A binder to this site on Terrelysin, from Aspergillus terreus, had to deal with two kinds of surface at once. Aromatic rings lay exposed on the target's strands, surrounded by many acidic side chains and a few basic ones. The chemical problem was to cover the rings without leaving the neighbouring charges cut off from both water and a partner.

Target sequence: MDDSQWVSIHIRDRLAQGNITIRESFLYEGQFHSPEDEKKALTEDDIDQLIIPSEGIGEVCARGRRGSEGWMDLFDGEKKICELHWDNRTKRPSNEFEVIDGDKDYKIECSGWSPQAGPLGHVFIDISAAKKKAAAAAAAK

The starting design was an 88-residue minibinder: MSFLEFAEENPEVKKELAEALRKEVPNSENMSDDELLETLKEAAKDLSETDPPTYKEKQKQIESSIKKGNTSKLKRFAMFIVRKYYSR

This is the structural model for those sequences.
């Protein structure tokens, strides 16, 4: 089928306060679409307006006949959390999903996706505050 | 081509674009930043002629991103069009 390659990126905001937003999304290949209706195309501008509230989940979907490849940045207010890059193009021997330049103040967990040829599938990104030895210092207050 | 003018007028942006472009342009280690920008201009012209709707849509998004003070889309677009230019 023409759109047999797809990705669905689930971004869970486990921050105690604040929204996670998306900036600077860009597709090299494929088409963003609605999670509820794969035939409803979304633009990069639509993706860049997504707001994921604390304890919420946002979903970014893309698909295409030749797969998809794209980028987006995740932000906590004006602070960049990380960059995301995926490559699910049919010309590649395997799929790729990367979390790039993650800020040390965040714990960023990425799971669920398939590195094998075929759909990249569901990707689960869980973002929380990094839990450091600083918690022990805060408890001494 | 207002995004190219933005790059020419902002040395830090030009440098960042050139660094990114060196990853995509073959045999570019010895090319100056200005030579890389000329290559980008050629690749942009090619896309604008071969796929005008895509070029216009991406151009609009990049210009909007620049107005907000962001340059990641510009860099991503530059790498996209140069990769496409040298793959055909």
């Amino acid at each position: 089928m023409d759109d047999s390659q797809w990705v669905s990126i689930h971004i869970r905001d486990r921050l105690a306060q604040g929204n996670i937003t998306i900036r600077e999304s860009f597709l090299y290949e494929g088409q963003f679409h609605s999670p509820e209706d794969e035939k409803k195309a979304l633009t990069e501008d639509d993706i860049d307006q997504l707001i994921i509230p604390s304890e919420g989940i946002g979903e970014v979907c893309a698909r295409g006949r030749r797969g998809s490849e794209g980028w987006m940045d995740l932000f906590d207010g004006e602070k960049k959390i990380c960059e995301l890059h995926w490559d699910n193009r049919t010309k590649r021997p395997s799929n790729e999903f990367e979390v790039i330049d993650g800020d040390k103040d965040y714990k960023i967990e990425c799971s669920g996706w398939s590195p094998q040829a075929g759909p990249l599938g569901h990707v689960f990104i869980d973002i929380s505050a990094a839990k450091k030895k600083a918690a022990a210092a805060a408890a001494a207050k | 081509m207002s995004f190219l003018e933005f790059a020419e007028e902002n040395p830090e942006v030009k440098k960042e674009l050139a660094e990114a472009l060196r990853k995509e342009v073959p045999n570019s280690e010895n090319m100056s930043d200005d030579e890389l920008l000329e290559t980008l201009k050629e690749a942009a012209k090619d896309l604008s002629e071969t796929d005008p709707p895509t070029y216009k849509e991406k151009q609009k998004q990049i210009e909007s991103s620049i107005k907000k003070g962001n340059t990641s889309k510009l860099k991503r677009f530059a790498m996209f069009i140069v990769r496409k230019y040298y793959s055909r």

Every structure and every reported effect came from a computed assessment of the interface, and none was measured. At the start, the binder's fourth and fifth helices lay across target F26, Y28 and W71, with polar side chains reaching the surrounding acids. Each variant was made from the best design so far, called the incumbent, and compared with it.

The first variant carried R76F, in helix 5. Binder R76 had rested against target F26 and W71, formed salt bridges with D73 and E83, and made hydrogen bonds involving backbone atoms with E24 and Y28. Checked in silico, R76F looked like a downgrade. No reliable placement of the binder emerged, and the starting design stayed. A phenyl ring could supply neither the charge nor the side-chain hydrogen bonds of arginine, which may have been the cause.

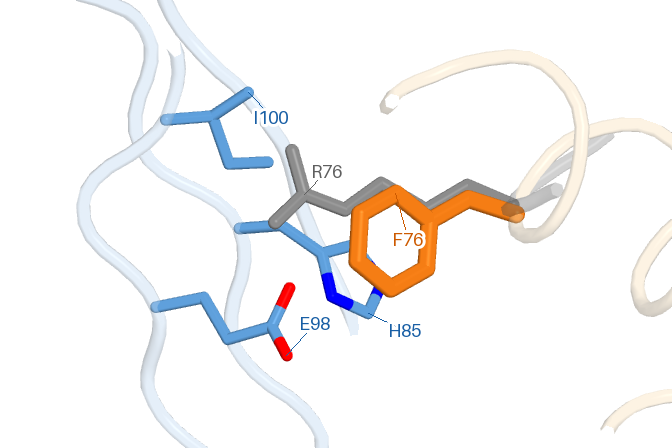
R76F is shown near target H85, E98 and I100, with the old binder laid onto the new pose, the old side chain gray, the new one orange and target residues blue. The close-ups each come from a single predicted structure, whose polar contacts are dashed; the discussion ignores those that don't recur across predictions.

The next variant paired S65N in helix 4 with R76K. Binder S65 had hydrogen-bonded to target E24, while R76 had spanned the rings and acids just described. With both changes made, binding was predicted to be far better, and this became the incumbent. Binder N65 only grazed target D45, and K76 lay against target F26, Y28 and W71 without arginine's salt bridges. Binder Q61 also gained a hydrogen bond to the backbone of target D45. Lysine's flexible hydrocarbon stem may have suited the rings, but this variant alone could not divide the credit between the changes.

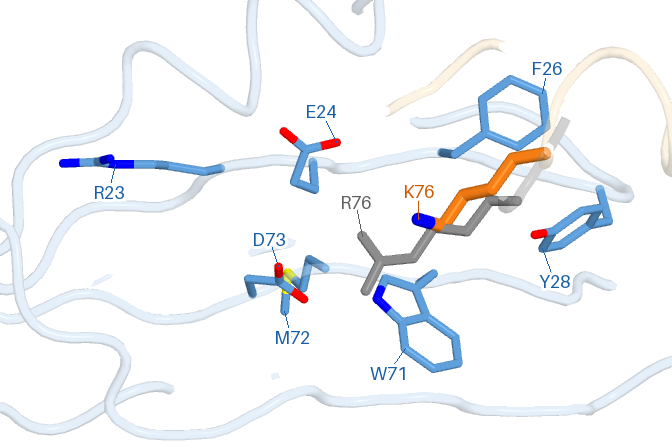
R76K is shown among target residues including E24, F26, Y28, W71 and D73.

K76R then restored arginine in place of the lysine on the target's three rings, keeping binder N65. Under K76R, modelled binding was far worse, so lysine stayed. Arginine recovered its salt bridges to target D73 and E83 and its hydrogen bonds. The reversal showed that lysine mattered in this background, although the contacts did not explain why. Salt bridges must repay the cost of stripping water from their charges, and perhaps these did not.

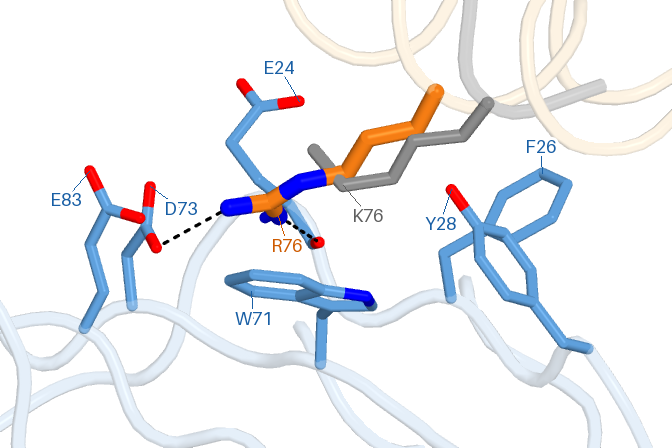
K76R is shown with target E24, F26, Y28, W71, D73 and E83.

F80Y added a hydroxyl to a helix 5 ring that had leaned on target F26 and Y28. The bottom line on F80Y was predicted binding about the same, and the incumbent stood. Tyrosine touched the same two rings, suggesting that the hydroxyl was accommodated but added little.

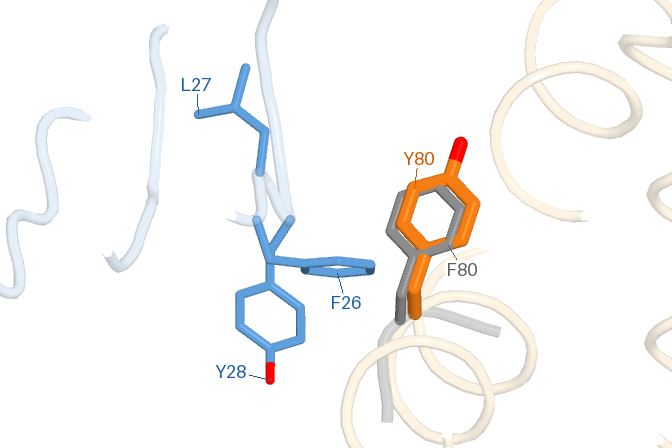
F80Y is shown beside target F26, L27 and Y28.

I81L altered the next residue of helix 5, which had made no lasting contact with the target. In the computed comparison, I81L looked like a step down and was dropped. Leucine made no lasting contact either, though binder Q61 gained a hydrogen bond to target T43. The contacts left the loss unexplained; different branching may have disturbed the binder's own packing.

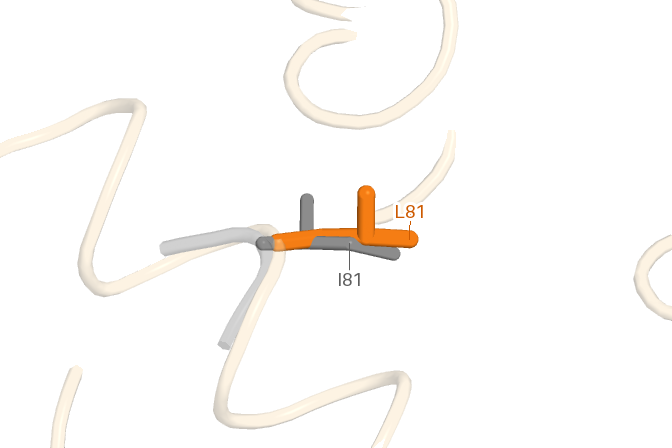
I81L is shown with no target residue close enough to be drawn.

Q61R lengthened and charged a side chain in helix 4. Binder Q61 had sat against target T43 and D45, hydrogen-bonding to E44 and to the backbone of D45. With Q61R in place, binding was expected to be far poorer, and glutamine was kept. The binder took a different pose, in which R61 merely brushed target Y28 and G30. Nearby acids were apparently not enough to favor a positive charge where a shorter amide had fitted.

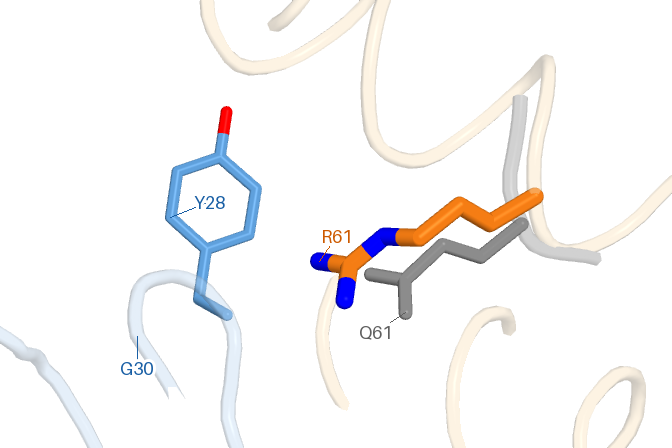
Q61R is shown near target Y28 and G30, with the old binder laid onto the new pose.

R83W replaced a helix 5 arginine that had paired with target E69 while lying near the like charge of target R89. Under R83W, predicted binding was far worse, and the change was discarded. Tryptophan settled against target Y28 and R89, but the bridge to E69 disappeared, as did one between binder K84 and target E29. The added packing probably did not make up for the lost charge pairs.

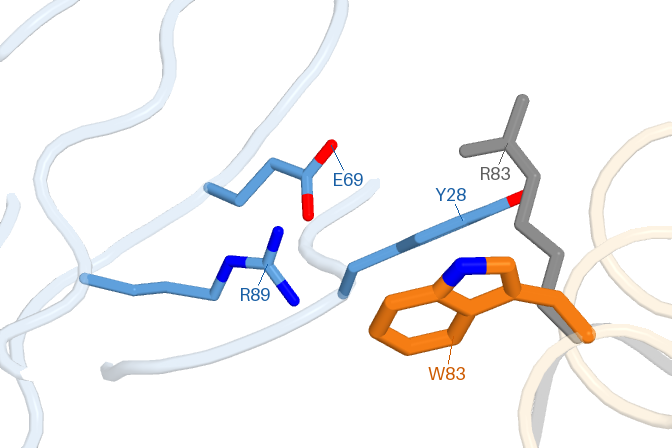
R83W is shown with target Y28, E69 and R89, the old binder overlaid on the new pose.

K73L changed the start of helix 5, where lysine had touched target E24, hydrogen-bonded to the backbone of S25 and formed a salt bridge with D48. The computed verdict on K73L was far poorer binding, so K73 remained. The variant could not be placed on the target with confidence. Leucine lacked the charged amino group behind both polar contacts, which suggested that they helped anchor the helix.

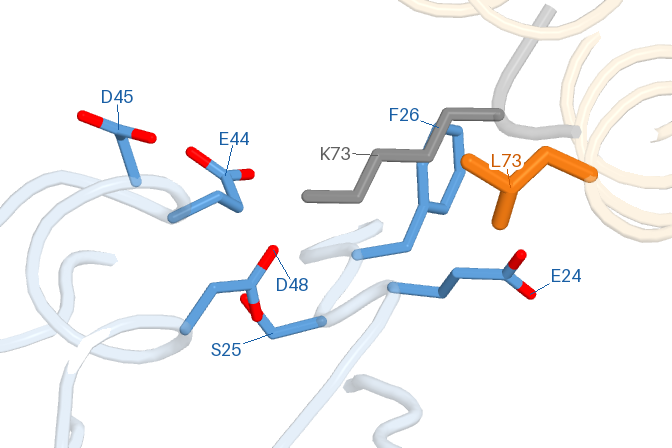
K73L is shown with target E24, S25, F26, E44, D45 and D48.

S2D put an acid near the binder's amino terminus, at a loop position with no persistent target contact. Tested computationally, S2D looked like a large downgrade and was not kept. Aspartate also found no steady partner, and the small contact differences elsewhere did not account for the result. Extra negative charge facing an acidic target was one possible cause.

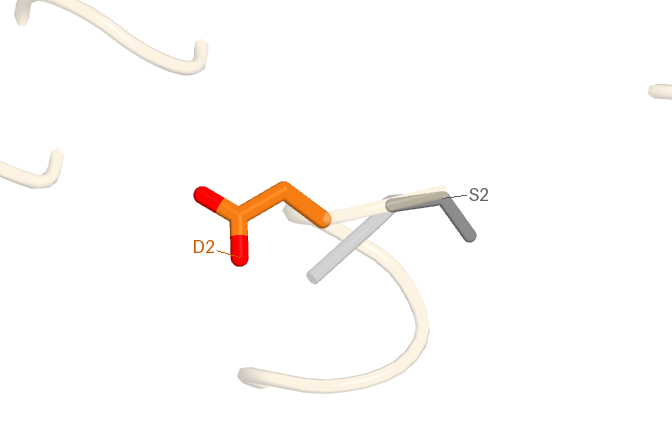
S2D is shown with no target residue within drawing range.

K76I put a branched, uncharged side chain where the binder's lysine had covered target F26, Y28 and W71. Once K76I was made, binding was predicted to be poorer, and lysine again stayed. The pose shifted, I76 touched target E24 and F26, and binder Q61 lost its hydrogen bonds to target E44 and D45. Taken with phenylalanine and arginine, this suggested that neither nonpolar surface nor positive charge was sufficient, and that a slender chain with a compact charged tip fitted best.

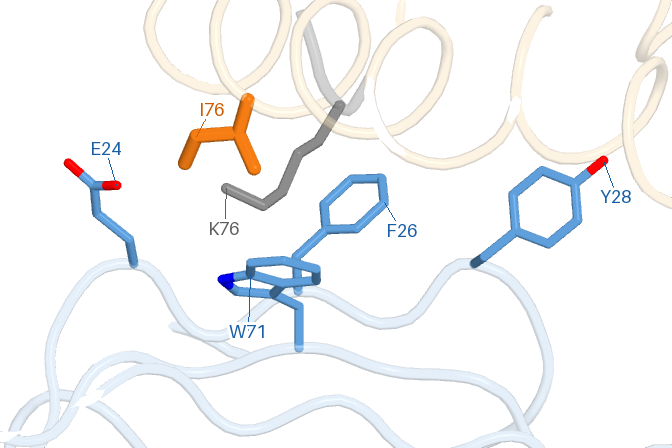
K76I is shown with target E24, F26, Y28 and W71.

Q61K replaced the binder glutamine that had engaged target T43, E44 and D45. Under Q61K, computed binding was worse, leaving the incumbent in place. K61 held no steady contact, and the pose shifted. Binder K23 gained salt bridges to target E83 and D101, while binder K76 came away from target W71. Both positive replacements had moved the binder, consistent with glutamine helping to hold this particular pose.

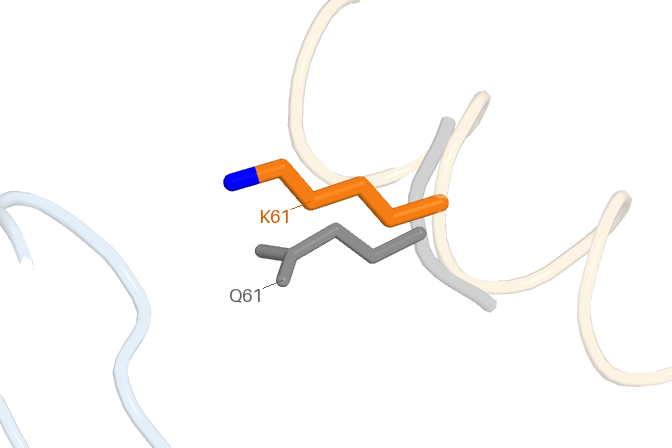
Q61K is shown with the old binder laid onto the new pose and no target residue near enough to draw.

E29D shortened an acidic side chain in a binder loop that had no regular contact with the target. The bottom line on E29D was essentially unaffected binding in the prediction, and the change was not carried forward. Binder D29 likewise had no steady partner. Keeping the same charge outside the interface probably altered little that the target encountered.

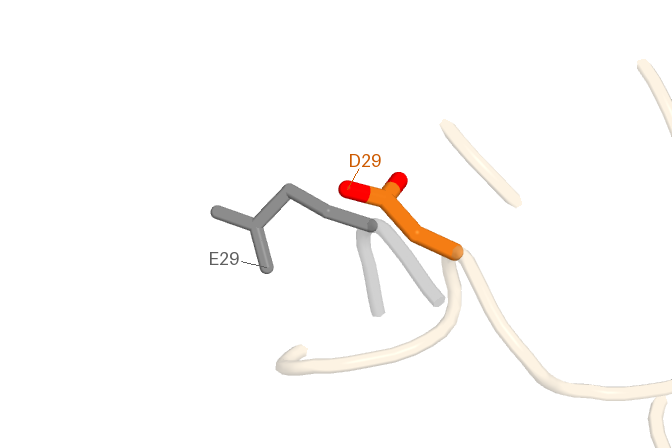
Binder E29D is shown with no target residue close enough to appear.

F80A cut the helix 5 ring that had rested on target F26 and Y28 down to a methyl group. Checked in silico, F80A looked like an upgrade, and it became the incumbent. The pose shifted, placing A80 against target Y28 and W71. Binder L47 and D51 now reached target Y28, by packing and a hydrogen bond respectively, while binder Q61 let go of target D45. Since tyrosine had behaved like phenylalanine, the likely benefit was the removal of bulk, which let the binder settle differently over the rings.

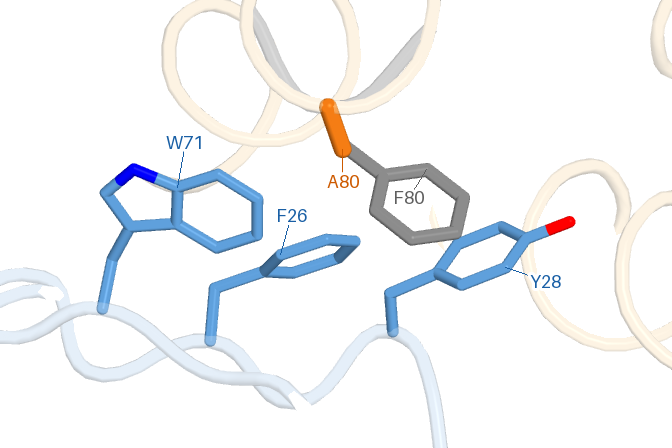
F80A is shown with target F26, Y28 and W71, the old binder overlaid on the new pose.

S87K changed the far end of helix 5, where serine had only skimmed target R92. With S87K made, binding was expected to be far better, and this variant became the incumbent. K87 formed a salt bridge with target E96. Binder D51 gained bridges to target R89 and K91, and binder T50 gained a backbone hydrogen bond to K91, although a bridge from binder K23 to target D101 was lost. The long positive side chain plausibly secured this end of the helix and helped seat the neighbouring loop.

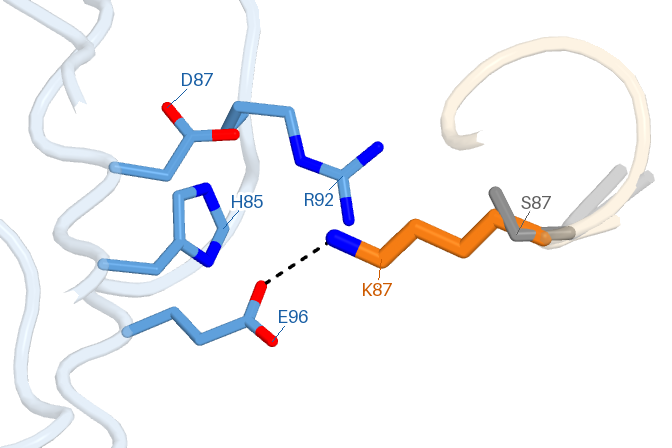
S87K is shown with target H85, D87, R92 and E96, the old binder laid onto the new pose.

The best design overall carried S65N, R76K, F80A and S87K. It was predicted to bind far better than the start, with a confidently modelled interface.

Final sequence: MSFLEFAEENPEVKKELAEALRKEVPNSENMSDDELLETLKEAAKDLSETDPPTYKEKQKQIESNIKKGNTSKLKKFAMAIVRKYYKR

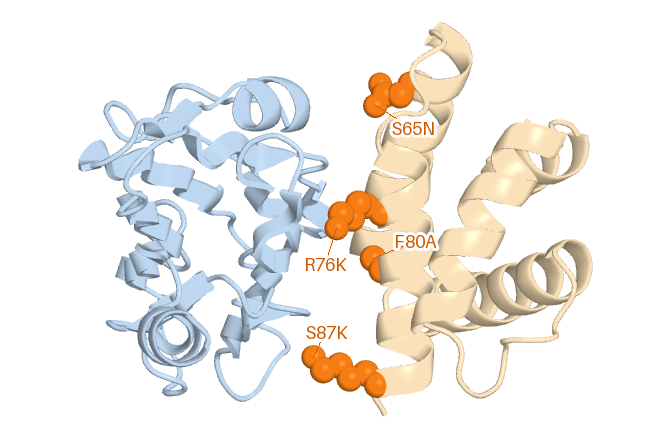
The whole final complex is shown with the target pale blue, the binder pale orange and the side chains that differ from the start as orange spheres.

The predictions favored a helix 5 that covered the target's rings and reached its acids with long positive side chains. In the final pose, binder K73 paired with target D48, and K76 lay on target F26 while now bridging to D73 and E83. Binder R83 had switched to target E83, and binder K87 held target E96. Lysine was the best residue tried at binder position 76, and small alanine the best at 80. Support came from positions never varied: binder K58, K75 and K84 paired with target E44, E24 and E69 respectively, binder F77 and L47 covered target F26 and Y28, and acidic binder D51 met the target's basic R89 and K91.

The predictions disfavored the nonpolar replacements tried at binder positions 73, 76 and 83, as well as arginine at 76. Positive charge helped only in suitable places, and it hurt at binder position 61 in the earlier pose. S2D and I81L were also disfavored, so a position without target contacts was not necessarily free to change.